An arginine stands out on the strands and loops that form the binding site on this target, the bacterial protein YjdM C-terminal domain-containing protein. A glutamate and a short nonpolar stretch lie nearby. The binder was an antibody Fv, with its heavy chain (HC) and light chain (LC) each numbered sequentially. All structures and binding effects described here were computed, and none was measured.

Target sequence: MSVLMIYKERACAPHMRQERNDVTDEIIVKDSNGARLADGDDVTLIKDLKVKGTSETLKRGTLVRNIRLTDAPGEIECSTKQVKGLVLKTEFLKKA

Starting Fv: VH: EVQLVESGGGVVQPGGSLRLSCVASGFSVRSYNMNWVRQAPGKGLEWVAFVESPLNEKYYAESVRGRFTISRDDSKNTVFLQMDSLRPEDTAIYYCAKEPKIYPEEPNGDYFDHWGQGTLVTVSS VL: QSALTQPASVSGSPGQSITISCTGTTSNIGGGNPVSWYQQHPGKAPKAIIFDTSNRLSGISNRFSGSKFGNTASLTISGLQAEDEADYYCAATTDDSPILFGGGTKVTVL

Predicted starting complex, target first:
Amino acid sequence: MSVLMIYKERACAPHMRQERNDVTDEIIVKDSNGARLADGDDVTLIKDLKVKGTSETLKRGTLVRNIRLTDAPGEIECSTKQVKGLVLKTEFLKKA
Amino acid sequence: EVQLVESGGGVVQPGGSLRLSCVASGFSVRSYNMNWVRQAPGKGLEWVAFVESPLNEKYYAESVRGRFTISRDDSKNTVFLQMDSLRPEDTAIYYCAKEPKIYPEEPNGDYFDHWGQGTLVTVSS
Amino acid sequence: QSALTQPASVSGSPGQSITISCTGTTSNIGGGNPVSWYQQHPGKAPKAIIFDTSNRLSGISNRFSGSKFGNTASLTISGLQAEDEADYYCAATTDDSPILFGGGTKVTVL
């Protein structure tokens, strides 16, 4: 056994992983309940949202598929059949 | 500062091809719907194509469907318009245009908040 | 409809108000679709001046205002100035196009 072996595992794993992969540069985005969101997730609305300038209202419970994270932790990007390039605040969302 | 700079225009014979480029600065093309709009000499504006964010879906005016292809390269922050089977009626200044993001409960709508200077395409024999 | 309908030209003297109409159908402007307006000086790219029917973009003079009634949107320029001489285009989403422009209106300042 050796302290060196333990040190190597620790050193290799942390430096790289977390970090890189991970995430030191990544924004952590959470839904209204604190669940972590990621690209490709589906979410549902927890309230009605009017898309001003259209006749569209996104109703509470509407499923929005295949979201994308932005560089901002309080929002996600998505598109629906009616509205392309839509941004939703995560405080109005629940991970499906 | 948002800027869009088009290039790649020129003179080409009917049936030829050109590839237009639109280099963006001040924002990421990945995050916005990006459009091509053209204007024939002495005529009005005509929407040509757009690529949707975030899903990268592509949409074309009927007049160009099957002949033109919009694309983007996020790493170069550039939007392209590949134009094939060009016709004299494709002669126009081609503008790259950016849409804003749509936020519920705020004023919005489909419109172009920033435009490039345009690049001229002339299709003549 | 292959274009929203705009008058070909409108003229006015300095200091006057002019209005440019933009007429669509009940399925687009009349159905609530937002309207945008663009100003284009000769040899220049278009510039957005109004979005969502009545909202000015940042930096646009309050002399420009937009409105809508029925199937017709309107751009009003008050206190007309020489630099307002340009072409003006409206646009809206339609059933057939993500965005359809009007035919354009040339504004002449007398």

Initially, HC R30, S53 and P54 surrounded that arginine, target R68, while HC I102 hydrogen-bonded to the backbone of target G85 and V87. Each step mutated the parent, the best design up to that point.

## Step 1: HC N108M

HC N108M was predicted to weaken binding. In CDR-H3, the asparagine had hydrogen-bonded to the backbone of target K52. Methionine is longer and cannot donate that bond, and the variant could not be placed reliably on the target.

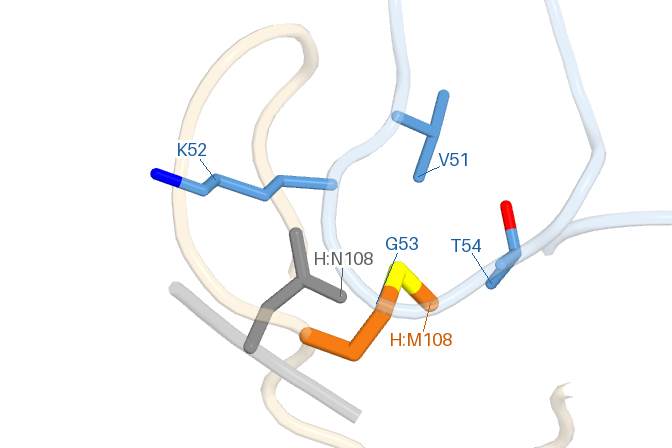
HC N108M overlaid on the parent's pose near target K52 and G53, with the old side chain gray, the new one orange and target residues blue. Dashes in these pictures mark polar contacts in a single prediction; the description keeps to bonds found in a majority of the models.

## Step 2: HC D110Y

HC D110Y was predicted to strengthen binding and became the parent. The CDR-H3 aspartate had made no lasting contact, whereas tyrosine lay against target K84 and hydrogen-bonded to its backbone, probably thanks to its longer reach. The pose also shifted: HC P104 left target L49 for V51 and gained a backbone hydrogen bond with K52.

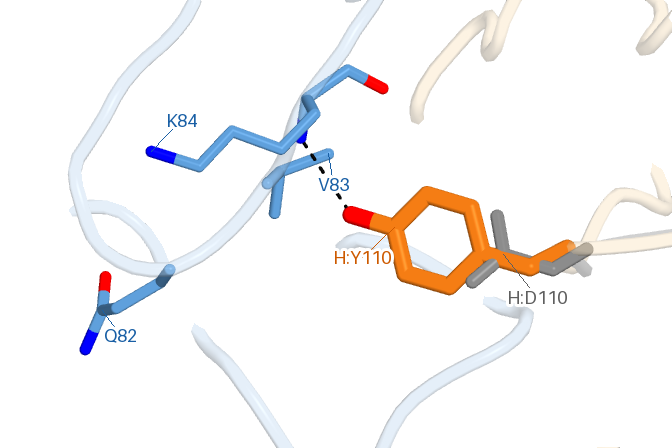
HC D110Y beside target Q82, V83 and K84.

## Step 3: HC Y59F + LC P34K

HC Y59F + LC P34K was predicted to be damaging. Without its hydroxyl, CDR-H2 position 59 lost a hydrogen bond to target K84. The CDR-L1 lysine rested against target G53, as proline had. The missing bond is a plausible cause, although the mutations were not tested separately.

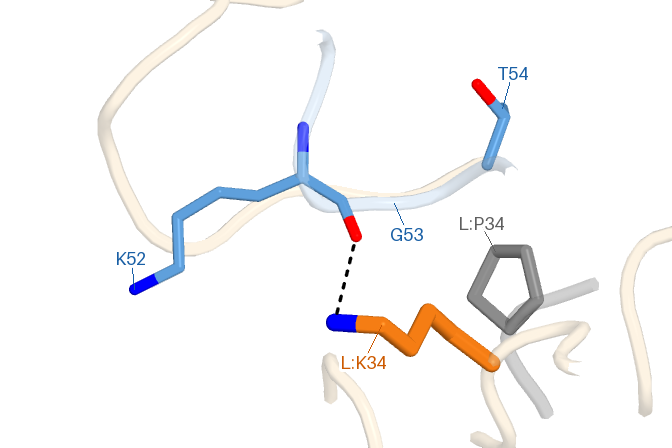
LC P34K beside target K52, G53 and T54.

## Step 4: HC N33H + S53V

HC N33H + S53V was predicted to weaken binding greatly, and the pose became uncertain. HC S53, in CDR-H2, had hydrogen-bonded to target R68 and, through its backbone, to S79 and G85. Valine lacks the hydroxyl, while histidine added bulk in CDR-H1, where asparagine had only grazed target K84 and G85. Either could be responsible.

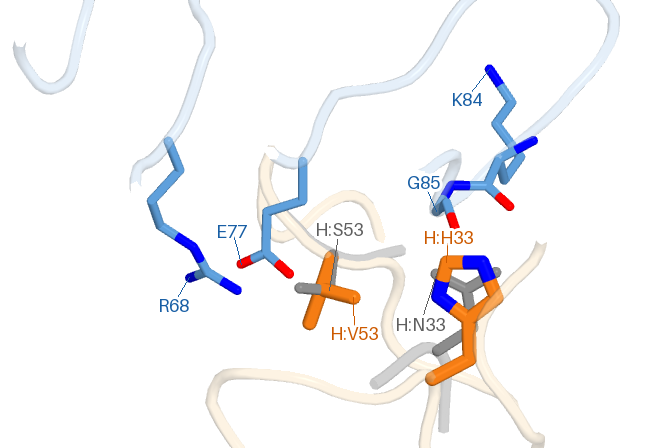
HC S53V and N33H near target R68, E77, K84 and G85.

## Step 5: HC I102L + Y103N

For HC I102L + Y103N, the predicted damage was severe, with no dependable model of the complex. The isoleucine had nestled against target V83 and L86, and the tyrosine had covered V87. Reshaping one side chain and shrinking its neighbour may have spoiled the fit of CDR-H3 along this nonpolar stretch.

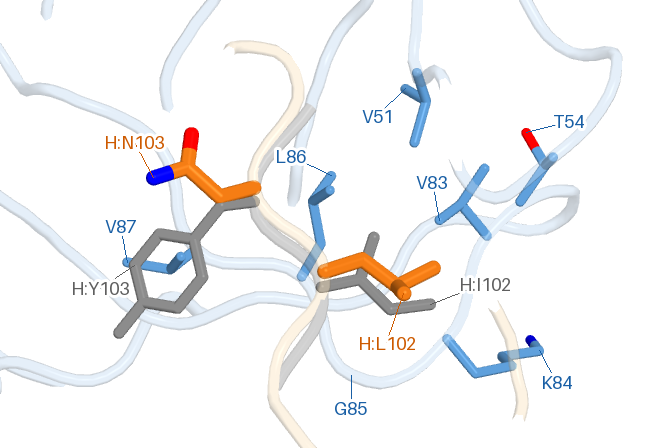
HC I102L and Y103N near target V83, L86 and V87.

## Step 6: HC S31T + S53L

HC S31T + S53L was predicted to be highly damaging and left the pose unresolved. HC S31, in CDR-H1, had merely brushed target R68 and E77. Leucine at 53 seems the likelier culprit, since it cannot reproduce the serine's side-chain hydrogen bonding.

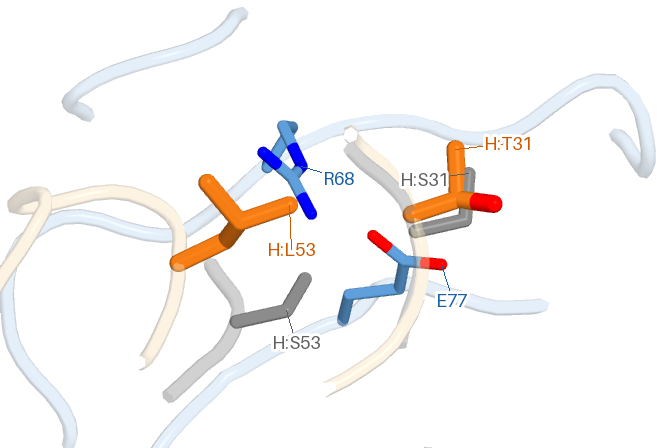
HC S53L and S31T overlaid on the parent's pose near target R68 and E77.

## Step 7: HC E52F + S53D

Binding was predicted to weaken sharply with HC E52F + S53D, and no reliable pose emerged. Phenylalanine could not replace the glutamate's hydrogen bond to target S79. Aspartate might suit target R68, but it would also bring negative charge close to E77.

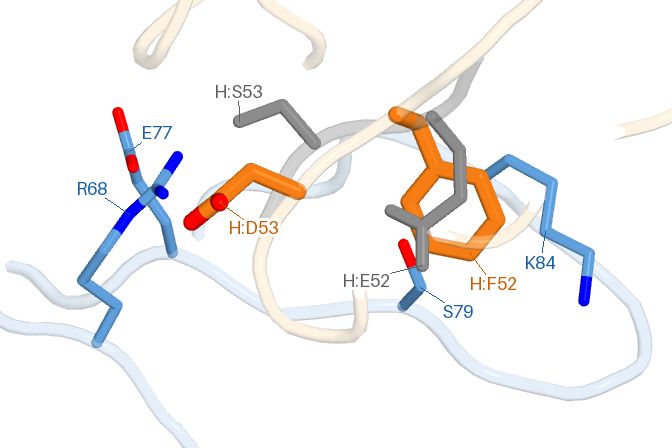
HC S53D and E52F overlaid on the parent's pose near target R68, E77, S79 and K84.

## Step 8: HC E106P + LC N33K

HC E106P + LC N33K was predicted to weaken binding substantially, leaving the placement in doubt. The original residues had only skimmed target K52 and G53, respectively, so lost contacts explain little. Proline may have distorted CDR-H3, or the added lysine may have been unwelcome beside a lysine-bearing target loop.

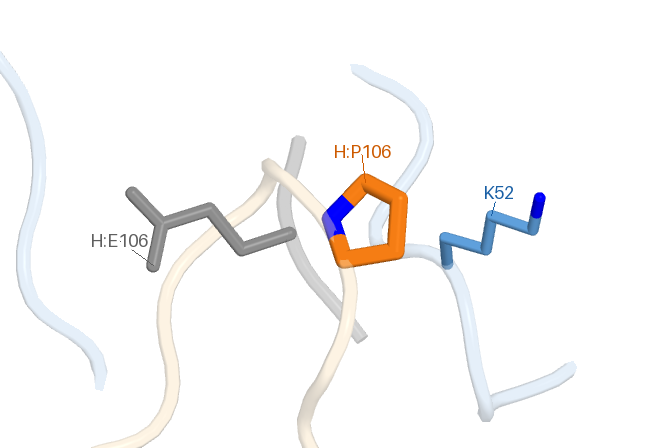
HC E106P beside target K52.

## Step 9: HC S53L + P54M

HC S53L + P54M was also predicted to be very damaging, with no trustworthy pose. Besides removing the serine hydroxyl, it replaced a proline that had fitted against target R68, E77 and C78. Flexible methionine may hold the CDR-H2 turn less well, but its effect could not be separated from the leucine's.

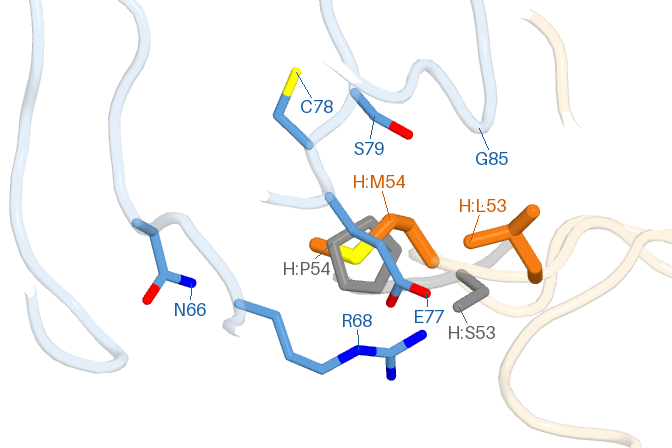
HC P54M and S53L near target R68, E77, C78 and S79.

## Step 10: HC K101P + Y110E

A large loss of binding was predicted for HC K101P + Y110E, and the complex could not be modelled with confidence. HC K101 had formed a salt bridge with target E77 and leaned on V87. Proline removed that charge, while glutamate removed the ring that had lain against target K84.

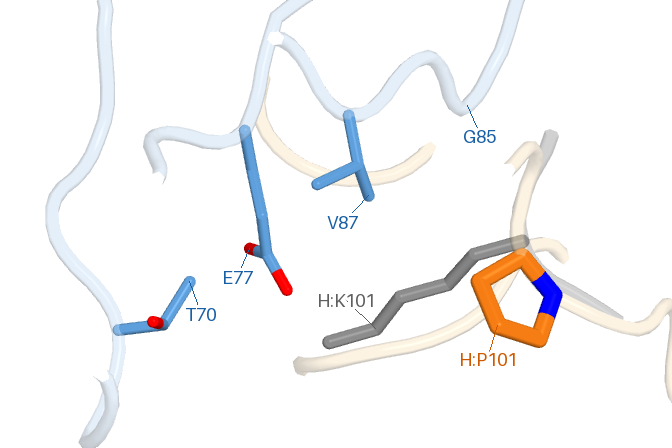
HC K101P overlaid on the parent's pose near target E77, G85 and V87.

## Step 11: HC S53H

HC S53H was predicted to weaken binding. Histidine kept the backbone bonds to target S79 and G85 but hydrogen-bonded to E77 instead of R68. HC R30 also lost its backbone bond and packing with R68, suggesting that the larger side chain disturbed the arrangement around the arginine.

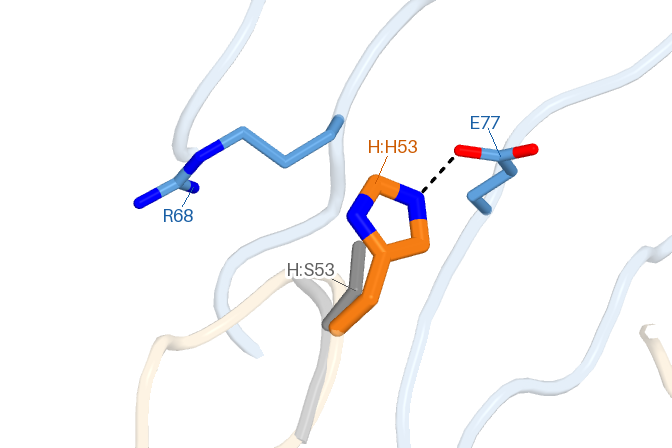
HC S53H beside target R68 and E77.

## Step 12: HC S53N + P104L

HC S53N + P104L was predicted to be damaging. Asparagine kept the serine's bonds and added one to target E77. Leucine reached target L49 and L88 as well as V51 and L86, but lost the proline's backbone bond with K52. The extra contacts brought no predicted benefit, perhaps because proline had helped shape the loop.

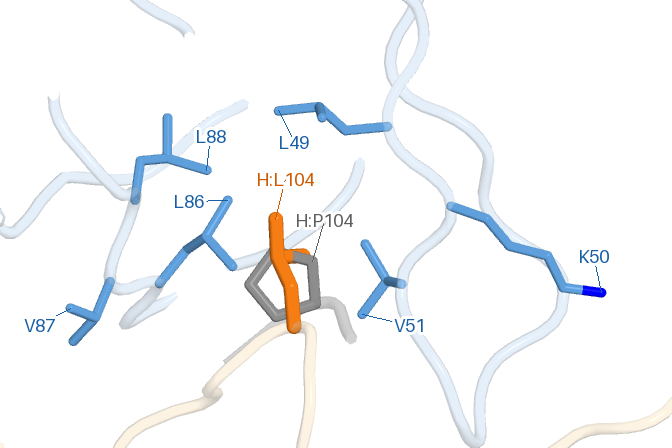
HC P104L among target L49, V51, L86 and L88.

## Step 13: HC N108Q

HC N108Q was predicted to weaken binding severely and gave no settled pose. In this parent, the asparagine had hydrogen-bonded to the backbone of target G53. Glutamine offers the same amide one carbon farther out, so this result and step 1 together suggest little room for a longer side chain.

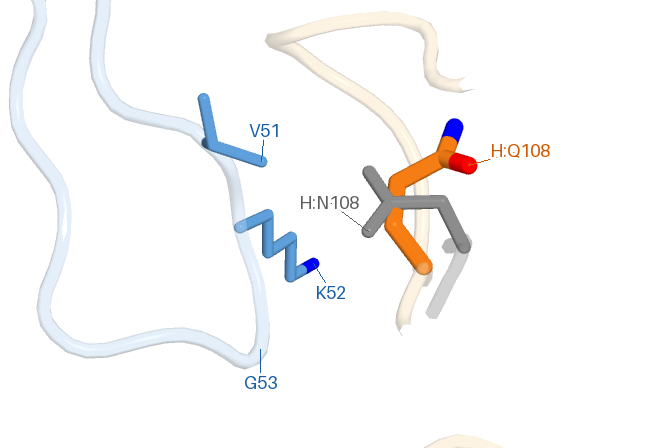
HC N108Q beside target V51, K52 and G53.

## Step 14: HC E52D + Y103R

HC E52D + Y103R was predicted to be advantageous and became the parent. Aspartate preserved the hydrogen bond to target S79. Arginine still covered target V87, as its aliphatic stem allows, and added a salt bridge with E75. HC P104 gained contact with target L88, while HC Y110 stopped lying against K84. The salt bridge is the likeliest, though not isolated, source of the gain.

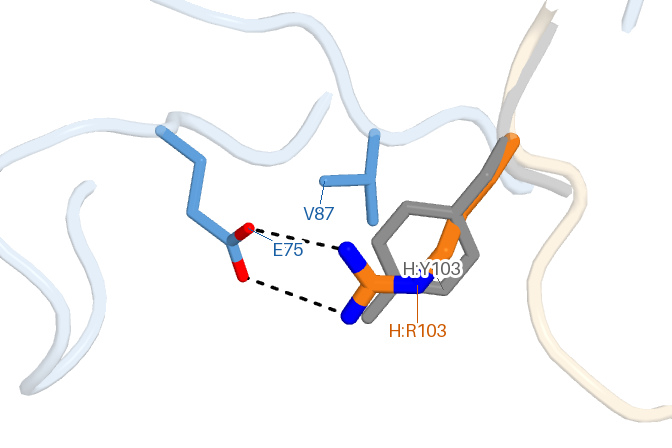
HC Y103R beside target E75 and V87.

## Step 15: HC D52N + LC N33S

Weaker binding was predicted for HC D52N + LC N33S. The neutral amide at HC 52 lost the hydrogen bond to target S79, and HC S53 lost its backbone bond with G85. LC 33 gave up only a faint contact with target S55, so the missing carboxylate probably mattered more.

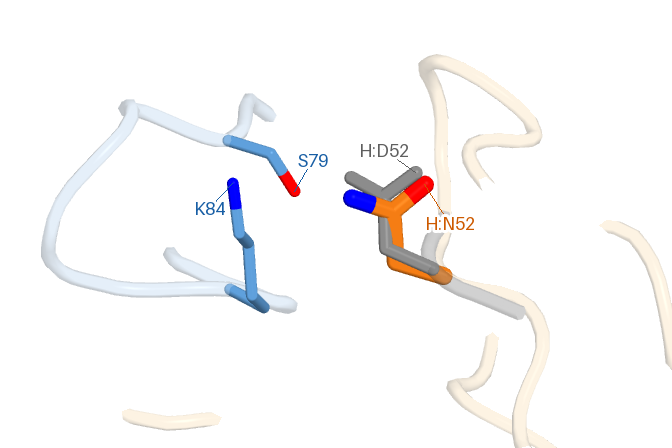
HC D52N beside target S79 and K84.

## Step 16: HC P104A

HC P104A was predicted to be severely damaging, and the pose became unreliable. The proline had rested against target L86 and L88. Alanine offers less nonpolar surface and less backbone restraint. Since leucine had retained a pose in step 12, filling this patch appears important.

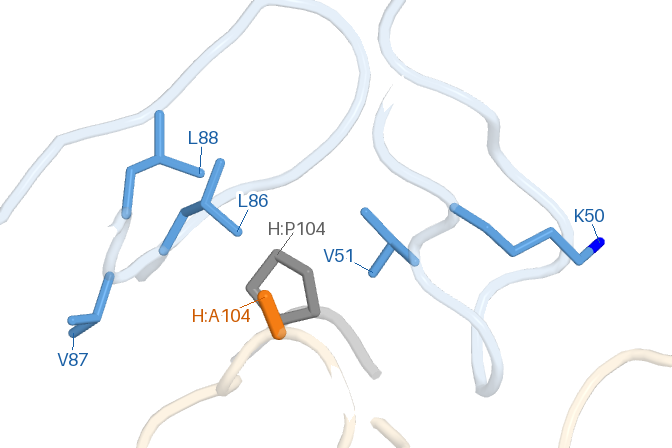
HC P104A overlaid on the parent's pose near target V51, L86 and L88.

## Step 17: HC S31T + N108S

HC S31T + N108S was predicted to strengthen binding and was carried forward. Threonine, like the serine before it, only grazed target R68 and E77. Serine at 108 gave up the hydrogen bond to target G53, while HC I102 gained contact with T54. A smaller residue at 108 may have let the loop settle closer.

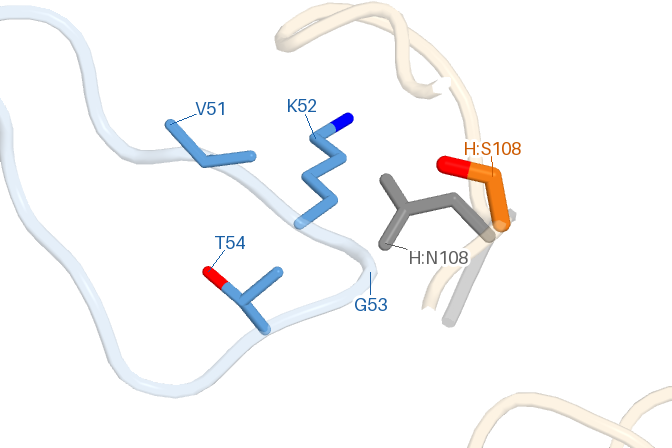
HC N108S beside target K52, G53 and T54.

## Step 18: HC T31S + E99F

HC T31S + E99F was predicted to be advantageous and was kept. The restored serine remained marginal to target R68 and E77, and neither residue at CDR-H3 position 99 touched the target consistently. These contacts do not explain the gain, though phenylalanine might support the loop from within.

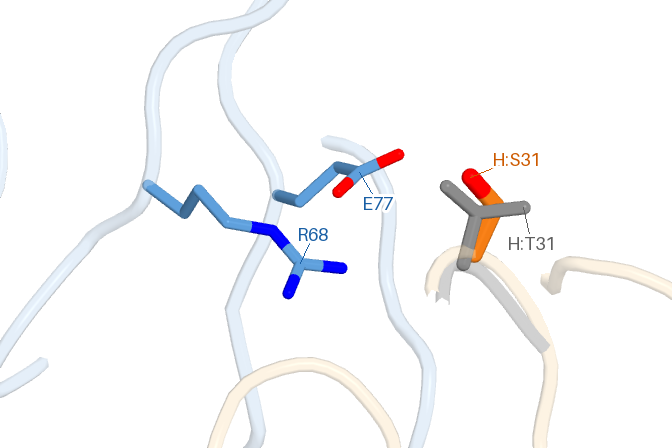
HC T31S beside target R68 and E77.

## The resulting design

Step 18 gave the best design, carrying HC E52D + E99F + Y103R + N108S + D110Y. It was predicted to bind far more strongly than the starting Fv, with a confidently modelled interface.

Final Fv: VH: EVQLVESGGGVVQPGGSLRLSCVASGFSVRSYNMNWVRQAPGKGLEWVAFVDSPLNEKYYAESVRGRFTISRDDSKNTVFLQMDSLRPEDTAIYYCAKFPKIRPEEPSGYYFDHWGQGTLVTVSS VL: QSALTQPASVSGSPGQSITISCTGTTSNIGGGNPVSWYQQHPGKAPKAIIFDTSNRLSGISNRFSGSKFGNTASLTISGLQAEDEADYYCAATTDDSPILFGGGTKVTVL

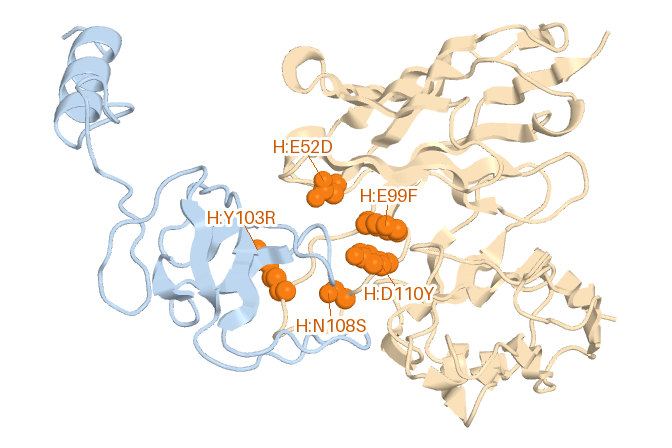
The final complex, with the target pale blue, the binder pale orange and side chains that differ from the start shown as orange spheres.

## What the target wants

The predictions favor an interface carried by CDR-H2 and CDR-H3. Around target R68 and S79, they favor a carboxylate at HC 52, serine at 53 and proline at 54. Along the target strand containing L86 and V87, they favor nonpolar HC I102 and P104, with HC K101 and R103 covering V87 and pairing with E77 and E75. Target K84 is best met by acidic HC E57 and the tyrosines at HC 59 and 110. HC 108 appears to need a short side chain, and the best design had phenylalanine at HC 99 for reasons that remain unclear.

The predictions argue against longer residues at HC 108, a larger residue at 53 and alanine at 104. Less firmly, because the evidence came from paired mutations, they discourage removing the charge at HC 52 or 101, dropping the hydroxyl at 59, and introducing prolines into CDR-H3.